User: The target is 8-oxo-dGTP diphosphatase from Bacteroidota: MTEVVCAIILNPESKIFAARRAPGKSFAGYWEFPGGKIEEGEKGADALQRELQEELGLDLEIGPSLHAVNWENKTGVFQLEAFICESDLEGMVLQDHDEWGWFEIEDLLEIEMMIADLALLPYLDKYLSQQ

The starting antibody Fv, numbered sequentially along each chain, is: VH: DVQLQESGPSLVKPSQTLSLTCSVTGDSITGKAWSWIRKFPGNRLEYMGYVRNEETTYYNPSLKSRISITRDTSKNQYYLDLNSVTTEDTATYYCANYGLGYWGQGTLVTVSA VL: DIVLTQSPATLSVTPGNSVSLSCRASQSIEMSLHWYQQKSHESPRLLIKFVYFRESGIPSRFSGSGSGTDFTLSINSVETEDFGMYFCQQAATENWTFGGGTKLEIK

Here is the predicted structure of the unmutated complex.
């Protein structure tokens, strides 16, 4: 099983960060939550912190785990675990994405999001309704 | 608004290749993934696969040795080729975007001697 | 493959009444379930993604619920334009599969 982590970054208005995959990447032009694979010997939160530095140039405090979804594709079984983060994104520099924005869940359902990331939305919806 | 339209033969003989075109208007096919789906007599739907680019495709395992989905970005079209058809391949074929929110009208293809 | 079993196969209803359509998955798909409508001589129309998120333009009388293996599409106060076929689809794996459909018809 390949373990993947992502950050669901919220601003003070509880809008959700998403970024569009840059040209030259698989599924370029699709939107996602930033993150990546957990490396050998790495804990999920540490992997996510590394990925956020690499992709966004940010050192964010990694909040609670929201949910982990499993999915299967032709290369195997994957697990995507999402962590809640909070930030205004000051000083962000995109490395692997060519656009970004703040969204509500309704907006994310209308743009071309990666399918595994969309599977997190019901759990995020519940989380936000409890805040 | 994105619109998709299938075109191709309505009759194909067994053992031949079924070849269909999907013409996309209202958006560029570049940078997005595009699907083929078919509906058999009796209302059974089957997801056939998608193409994103020449390096990123998905094919339903039941079809993988027979199916090819390709694209031509200069024409804003993508294509289905299904080799070695039998009468079991008789179906209405649909093109659609990756998320299956936009569908073509569908084209009935009959495989008959 | 993940098998989706829809029931009933046919559901007869008088307009104005409410109905529920069932979709059962052969294994847990969590919340990765979508609903489609297909009227005669039309293409499928995406109604609901991920159990309960309605697509733009879908009337609020359509709603979805469930998780894991058991899912329901509810249509409150059925209107005459609602008659047709309804399909569920799982997106928990790359090999997407559809249910066999429920025909909603006038009683």
């Amino acid at each position: 099983m390949t373990e993947v982590v992502c950050a669901i970054i919220l601003n003070p208005e509880s809008k959700i960060f998403a970024a569009r995959r840059a040209p030259g990447k698989s599924f370029a032009g699709y939107w996602e939550f930033p993150g990546g694979k957990i490396e050998e010997g790495e804990k999920g939160a540490d992997a996510l912190q590394r990925e956020l530095q690499e992709e966004l140039g940010l050192d964010l405090e990694i909040g609670p785990s929201l949910h982990a979804v499993n999915w299967e594709n032709k290369t195997g079984v994957f697990q995507l675990e999402a962590f809640i983060c909070e930030s205004d994104l000051e000083g962000m520099v995109l490395q692997d994405h060519d656009e970004w924005g703040w969204f509500e869940i309704e907006d994310l359902l209308e743009i071309e999001m990666m399918i595994a990331d969309l599977a997190l939305l019901p759990y995020l919806d519940k989380y936000l309704s409890q805040q | 608004d994105v619109q998709l339209q299938e075109s191709g033969p309505s009759l194909v003989k067994p053992s031949q290749t079924l070849s269909l075109t999907c013409s996309v208007t209202g958006d560029s096919i570049t940078g997005k993934a595009w699907s083929w789906i078919r509906k058999f007599p009796g209302n059974r739907l089957e997801y056939m696969g998608y193409v994103r680019n020449e390096e990123t495709t998905y094919y339903n395992p039941s079809l993988k040795s027979r199916i090819s989905i390709t694209r031509d970005t200069s024409k804003n079209q993508y294509y289905l080729d299904l080799n070695s058809v039998t009468t079991e391949d008789t179906a209405t074929y649909y093109c659609a975007n990756y998320g299956l929110g936009y569908w073509g009208q569908g084209t009935l293809v009959t495989v008959s001697a | 493959d993940i098998v989706l079993t829809q029931s009933p196969a046919t559901l007869s209803v008088t307009p104005g009444n409410s109905v529920s359509l069932s979709c059962r998955a052969s294994q847990s798909i969590e919340m990765s379930l979508h609903w489609y409508q297909q009227k005669s001589h039309e293409s499928p129309r995406l109604l609901i993604k991920f159990v309960y998120f309605r697509e733009s333009g879908i009337p609020s009388r359509f709603s979805g619920s469930g998780s894991g293996t058991d899912f329901t599409l509810s249509i409150n106060s059925v209107e005459t334009e609602d008659f047709g076929m309804y399909f569920c689809q799982q997106a928990a794996t790359e090999n997407w599969t559809f249910g066999g459909g429920t025909k909603l018809e006038i009683k």

All structures and binding outcomes here are computed, not measured.

What happens to predicted binding if we go with VH A33S?

Reply: It is predicted to improve, so this mutant becomes the parent. In CDR-H1, alanine only grazes target Y30, whereas serine hydrogen-bonds to target E112 through both side chain and backbone. VH R52 also gains a bond to the target's G29 backbone. The small polar residue seems to suit the nearby carboxylate.

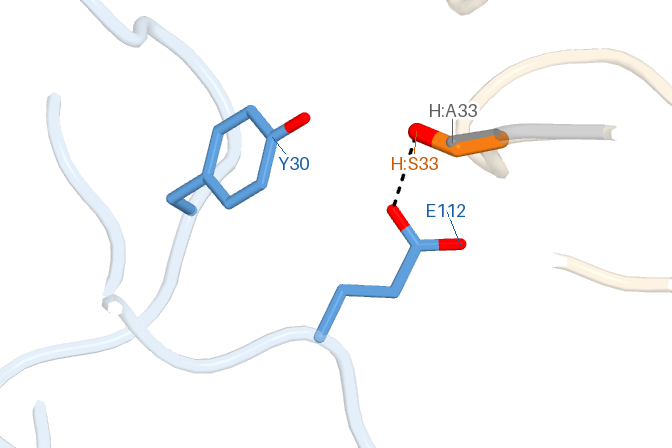
VH A33S near target Y30 and E112, with the old binder laid onto the new pose, the old side chain gray, the new one orange and target residues blue. Throughout, dashed lines are the polar contacts of just the one model drawn; some don't hold up in repeat predictions, and the text doesn't count them.

User: Does VH R52F reduce the binder's predicted affinity for the target?

Reply: No, predicted affinity stays about level, and the parent stands. This CDR-H2 arginine touches target G29 and Y30, bonds to the G29 backbone and forms a salt bridge with E112. Phenylalanine instead rests against target A28 and Y30, and VH S33 loses its bonds to E112. Ring packing may offset the polar losses, helped by VH K32 reaching target E112 and VL W96 reaching I115.

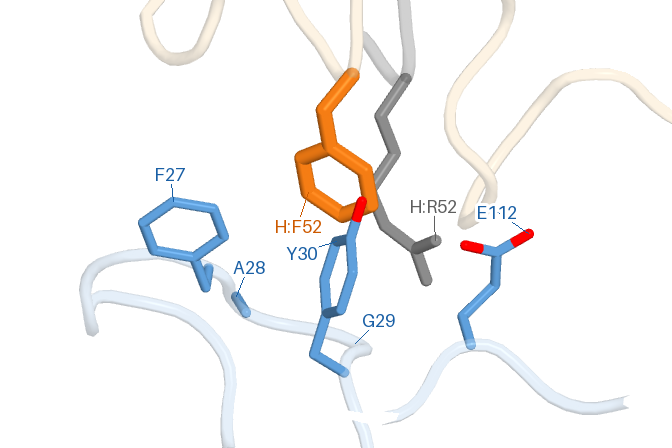
VH R52F with target F27, A28, G29, Y30 and E112.

User: Is the VH Y98D mutant predicted to bind less well than the parent?

Reply: Yes, weaker binding is predicted, so tyrosine stays. Its ring, in CDR-H3, lies against target E112. Aspartate gives up that packing and puts a negative charge beside the glutamate, which probably repels it.

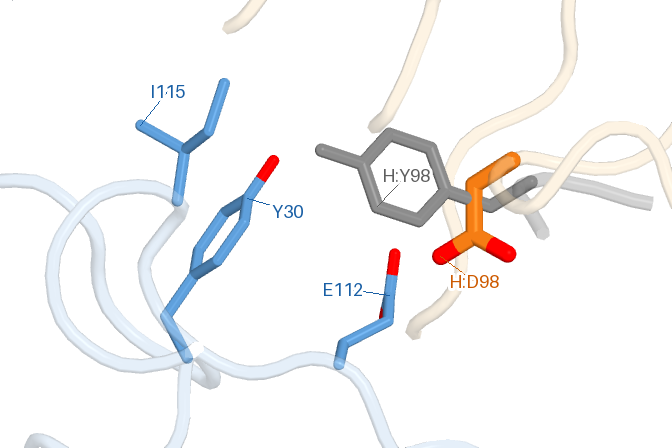
VH Y98D with target Y30, E112 and I115.

User: Thinking about VL S32I. Worth it?

Reply: Probably not; binding is predicted to fall sharply. This CDR-L1 serine only brushes target A119, while isoleucine presses against I115 and A119. VL F50 also trades target P122 for I115. Added hydrophobic contact would normally help, so the contacts don't explain the drop, though a branched side chain may crowd the spot. Serine is kept.

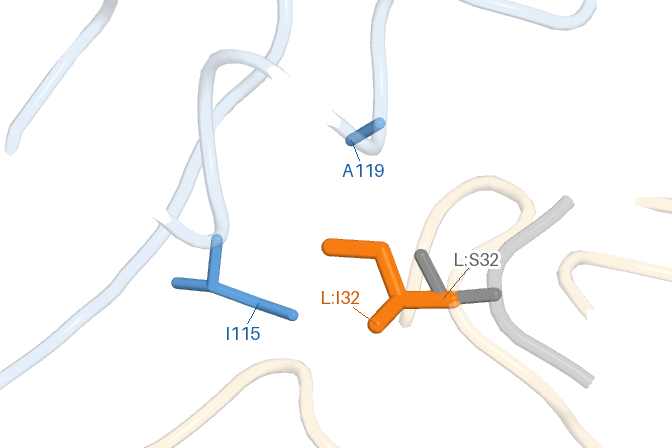
VL S32I with target I115 and A119.

User: What happens with VL F50W?

Reply: Predicted binding gets weaker, and the mutation is dropped. In CDR-L2, phenylalanine sits against target L109, L118 and P122. Tryptophan keeps the latter two and reaches I115 and A119, but leaves L109. The larger ring may fit this hydrophobic patch less well, although the contacts, which also grow elsewhere, give no clear reason.

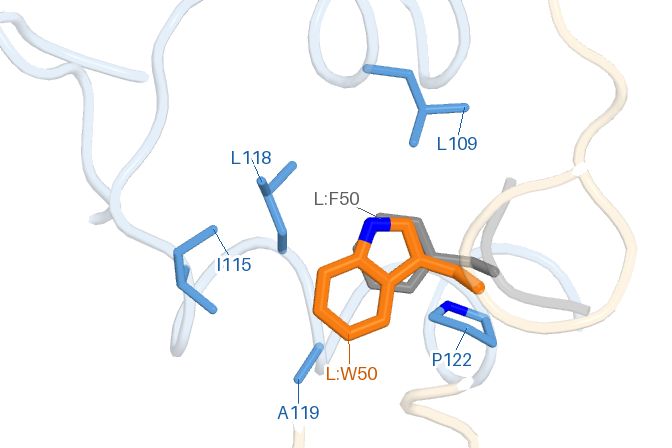
VL F50W with target L109, I115, L118, A119 and P122.

User: Does VL E94D reduce predicted affinity?

Reply: No, the prediction leaves it roughly as is. Either acid at this CDR-L3 position leans on target N73, so the shorter side chain appears to do the same job. The parent keeps glutamate.

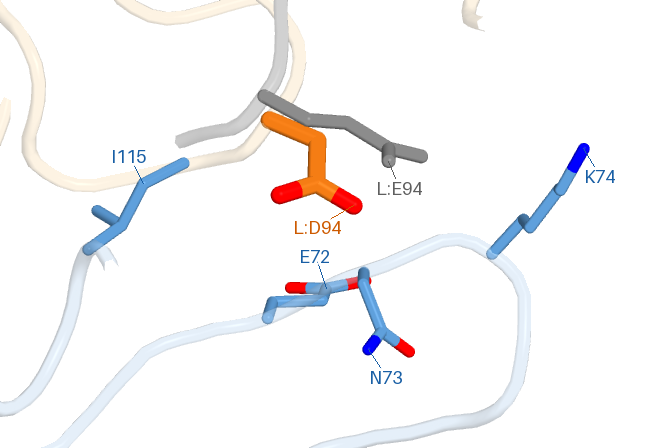
VL E94D with target E72, N73, K74 and I115.

User: Would VL K49Y be expected to bind less well than the parent?

Reply: Yes, much weaker binding is predicted, so lysine stays. Although it belongs to the framework, it hydrogen-bonds to the backbone of target L109. With tyrosine the complex cannot be placed reliably, leaving no new contacts to interpret. A rigid ring plausibly cannot reproduce the reach of lysine's flexible, amine-tipped chain.

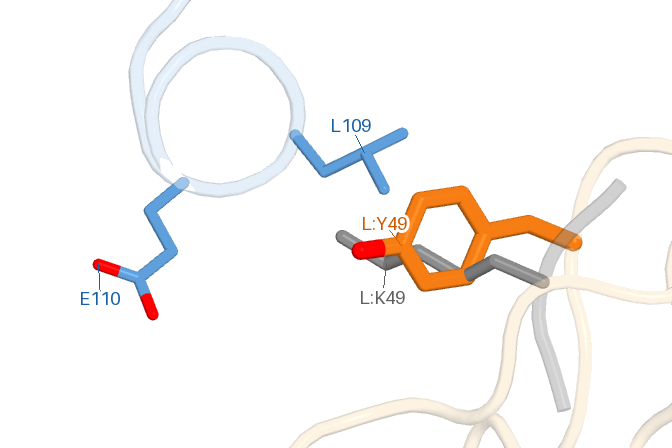
VL K49Y with target L109 and E110.

User: Thinking about VH S33L, Y50E and R52D together with VL F53V. Worth it?

Reply: Probably not; a large fall in binding is predicted, and none is kept. In the parent, VH S33 and R52 engage target E112, VH Y50 in CDR-H2 hydrogen-bonds to target Y30, and VL F53 in CDR-L2 covers target I105, L109, P122 and D125. The mutant has no trustworthy pose. Adding acids near target E112 while shrinking a hydrophobic contact could be costly, but no single mutation can be blamed.

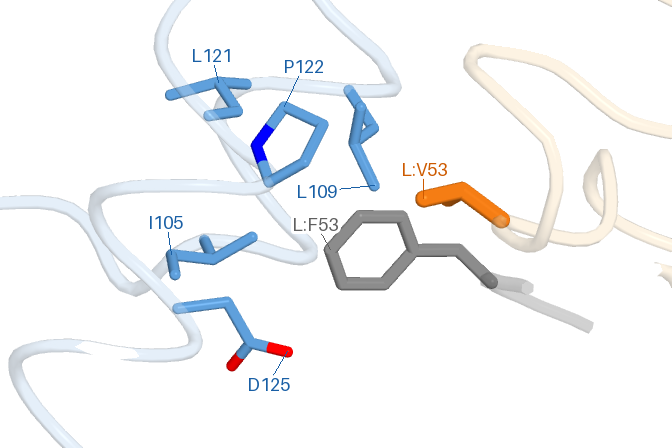
VL F53V with target I105, L109, L121, P122 and D125.

User: What happens if we go with VL F53Y alone?

Reply: Predicted binding gets far weaker, so phenylalanine remains. Tyrosine keeps the contacts with target I105, L109, P122 and D125 and even hydrogen-bonds to D125. However, VL F50 and Y52 both lose target P122, including Y52's bond to its backbone. Accommodating the hydroxyl may pull the rest of CDR-L2 off that helix.

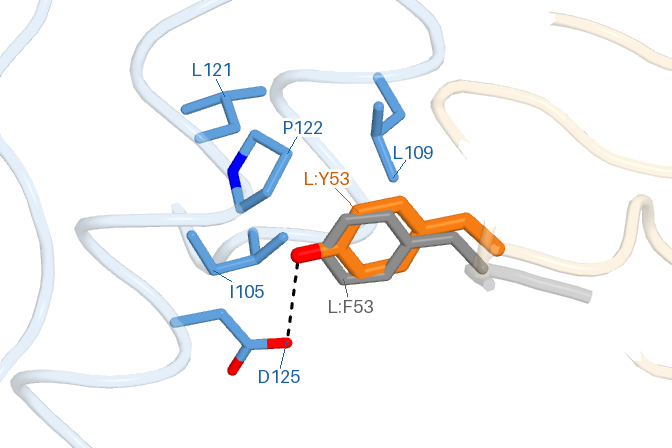
VL F53Y with target I105, L109, L121, P122 and D125.

User: Does VH R52H reduce predicted affinity?

Reply: No, it raises predicted affinity, and this becomes the parent. Arginine's links to target G29 and E112 give way to a ring that nestles against F27 and Y30 and hydrogen-bonds to the A28 backbone. VH S33 switches from target E112 to Y30, while VH K32 meets E112 and VH Y98 leaves it. Histidine may succeed by combining ring packing with a hydrogen bond that phenylalanine cannot make.

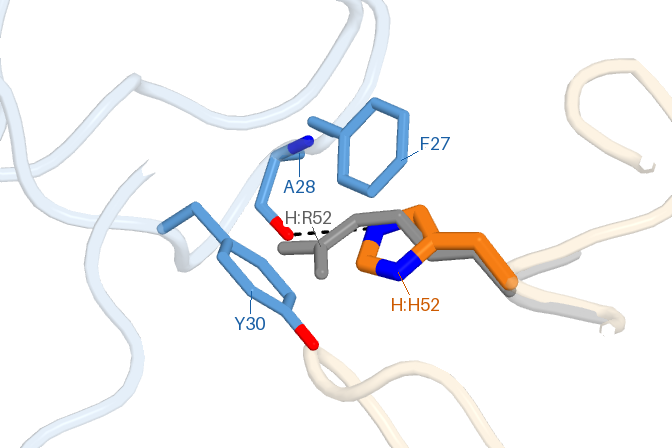
VH R52H with target F27, A28 and Y30, the old binder laid onto the new pose.

User: Would VL M31A be predicted to bind less well than this parent?

Reply: Yes, weaker binding is expected, and methionine stays. From CDR-L1 it spans target P122 and Y123, whereas alanine reaches only P122. The long nonpolar side chain is probably needed to cover the tyrosine.

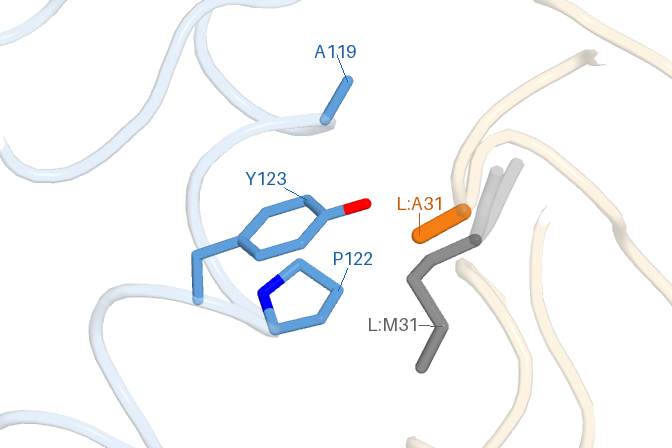
VL M31A with target A119, P122 and Y123.

User: Thinking about VH G31N. Worth it?

Reply: Not for binding; little change is expected, so glycine stays. In CDR-H1 it skims target A28, G29 and Y30. Asparagine makes firmer contact with A28 and G29, but VH S33 stops packing against target Y30, and the two effects may cancel.

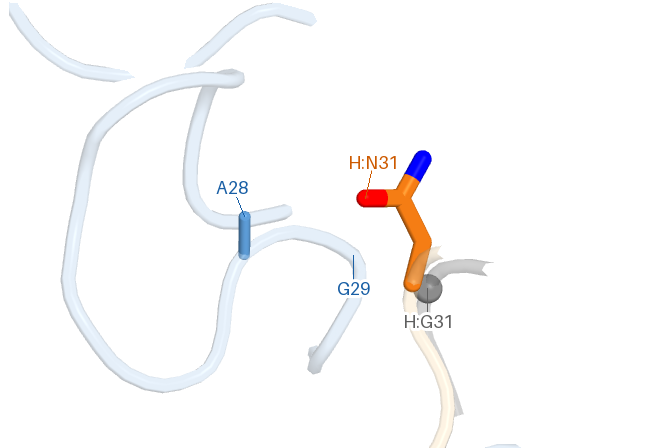
VH G31N with target A28 and G29.

User: What happens with VL K49V?

Reply: Binding is predicted to get much weaker, so lysine is retained. It lies along target L109 and bonds to its backbone, while the short, nonpolar valine hardly reaches that residue. Taken with the tyrosine result, this suggests the position needs both length and a well-placed hydrogen-bond donor.

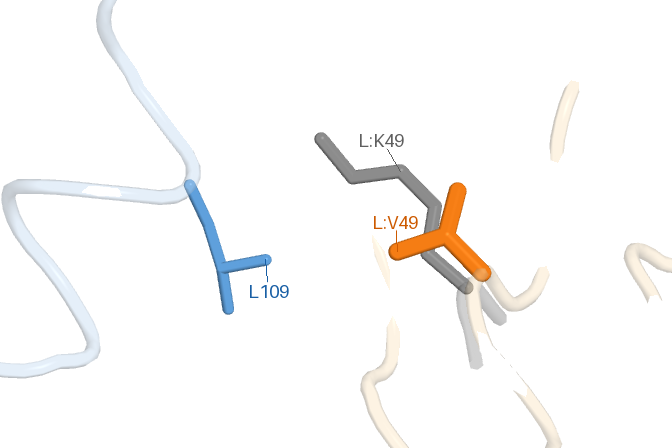
VL K49V with target L109.

User: Does combining VL E30D, A91S, T93S and W96L reduce predicted affinity?

Reply: No, predicted affinity rises, and all four enter the parent. In CDR-L1, VL E30 hydrogen-bonds to target H67 and Y123; aspartate instead touches V69 and bonds to the N70 backbone. In CDR-L3, VL A91 only grazes target W71 and I115, whereas serine makes a backbone hydrogen bond with W71 and sits against I115.

VL S93 has a looser hold on target E72 than threonine, and VL L96 gives up tryptophan's contact with target I115, which VL F50 now reaches. Smaller side chains may let these loops settle along the target's strand, but the gain cannot be assigned to any one mutation.

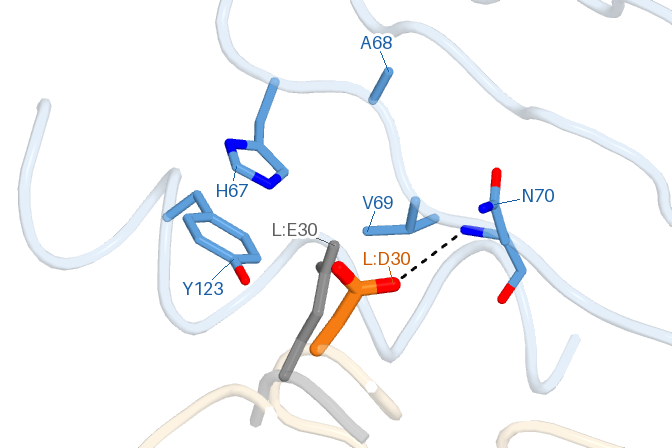
VL E30D with target H67, A68, V69, N70 and Y123.

User: Would VH G31D be expected to bind less well than the new parent?

Reply: No, comparable binding is predicted, and the parent is unchanged. Aspartate turns glycine's glancing contact into packing against target G29, while VH S33 again loses its packing with target Y30. As with asparagine, it looks like an even trade.

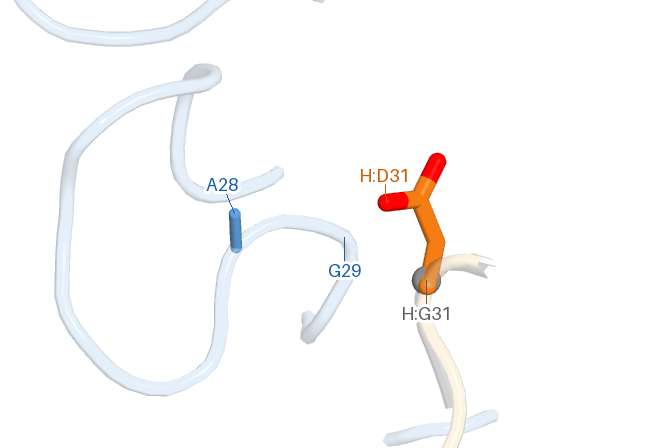
VH G31D with target A28 and G29.

User: Thinking about VH T56K. Worth it?

Reply: Not for binding; no real change is expected. Threonine and lysine both rest on target F27 from CDR-H2, and the added charge finds no evident partner. Threonine stays.

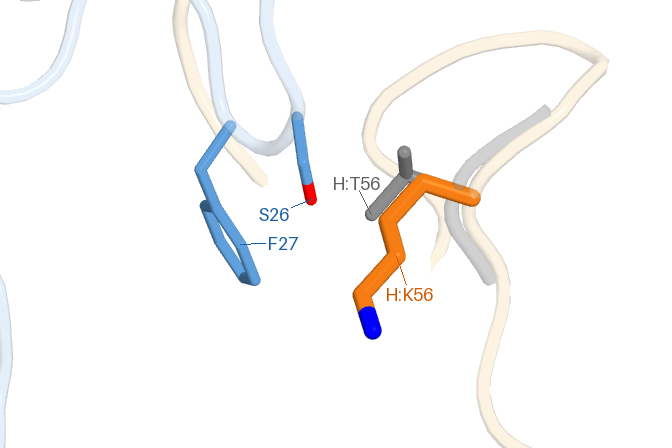
VH T56K with target S26 and F27.

User: What happens if we combine VH Y50F and H52A with VL K49V and F50M?

Reply: Predicted binding gets weaker, and the parent is kept. VH Y50 touches target F27, and VH H52 engages F27, A28 and Y30, but neither replacement holds a steady contact. VL V49 touches target L109 without lysine's backbone bond, and VL M50 keeps target L118, A119 and P122 but loses I115.

Elsewhere, VH Y98 moves from target F27 to I115, and VL D30 leaves V69 and bonds to H67. K49V alone is predicted to be harmful in the previous parent, but the share of each mutation here is unresolved.

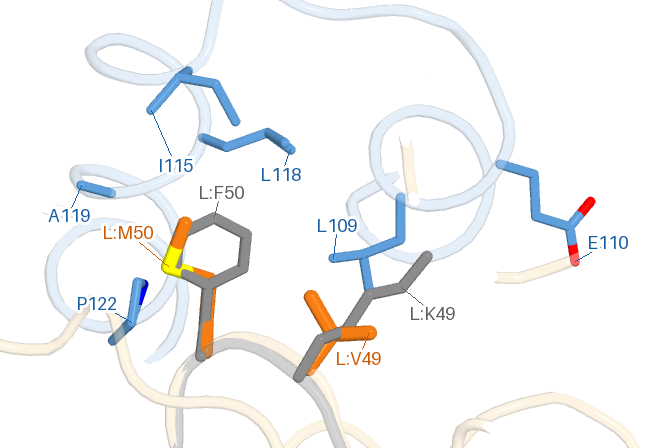
VL F50M and K49V with target L109, E110, I115, L118, A119 and P122.

User: Which design comes out best overall?

Reply: The one carrying VH A33S and R52H with VL E30D, A91S, T93S and W96L. It is predicted to bind far better than the start, with a confidently modelled interface.

Its sequence is: VH: DVQLQESGPSLVKPSQTLSLTCSVTGDSITGKSWSWIRKFPGNRLEYMGYVHNEETTYYNPSLKSRISITRDTSKNQYYLDLNSVTTEDTATYYCANYGLGYWGQGTLVTVSA VL: DIVLTQSPATLSVTPGNSVSLSCRASQSIDMSLHWYQQKSHESPRLLIKFVYFRESGIPSRFSGSGSGTDFTLSINSVETEDFGMYFCQQSASENLTFGGGTKLEIK

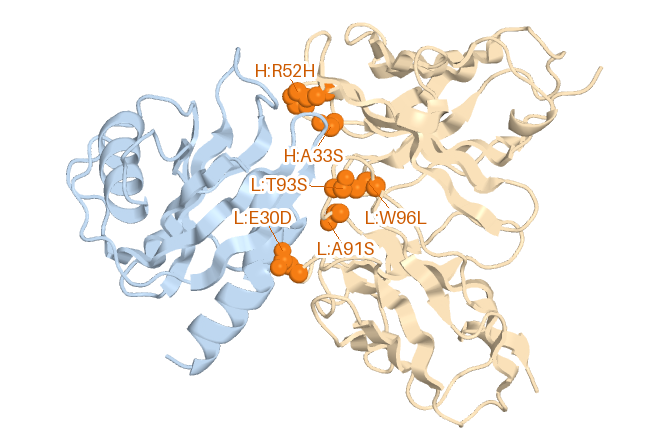
The whole final complex, with the target pale blue, the binder pale orange and side chains that differ from the start as orange spheres.

User: So what does this target want from a binder?

Reply: Around target F27 to Y30, the predictions favor rings with some hydrogen-bonding ability: histidine at VH 52, alongside VH Y50 and Y98 and a small polar serine at VH 33. VH K32 supplies a salt bridge to target E112.

On the target's helical surface from I105 to D125, they favor closely fitted nonpolar side chains, namely phenylalanine at VL 50 and 53 and methionine at VL 31. Lysine at VL 49 bonds to the target's L109 backbone, and VL Y52 bonds to target P122 and D125. Along the target strand from V69 to N73, they favor hydrogen bonds involving the backbone, made by VL D30, S91, A92 and E94, though the mutations at VL 30 and 91 are supported only as part of a group.

The substitutions tried at VH 31, VH 56 and VL 94 make little predicted difference. The predictions argue against an acid at VH 98 beside target E112, replacing VL K49, trimming VL M31, or adding bulk at VL 32, 50 or 53, even when it brings new contacts.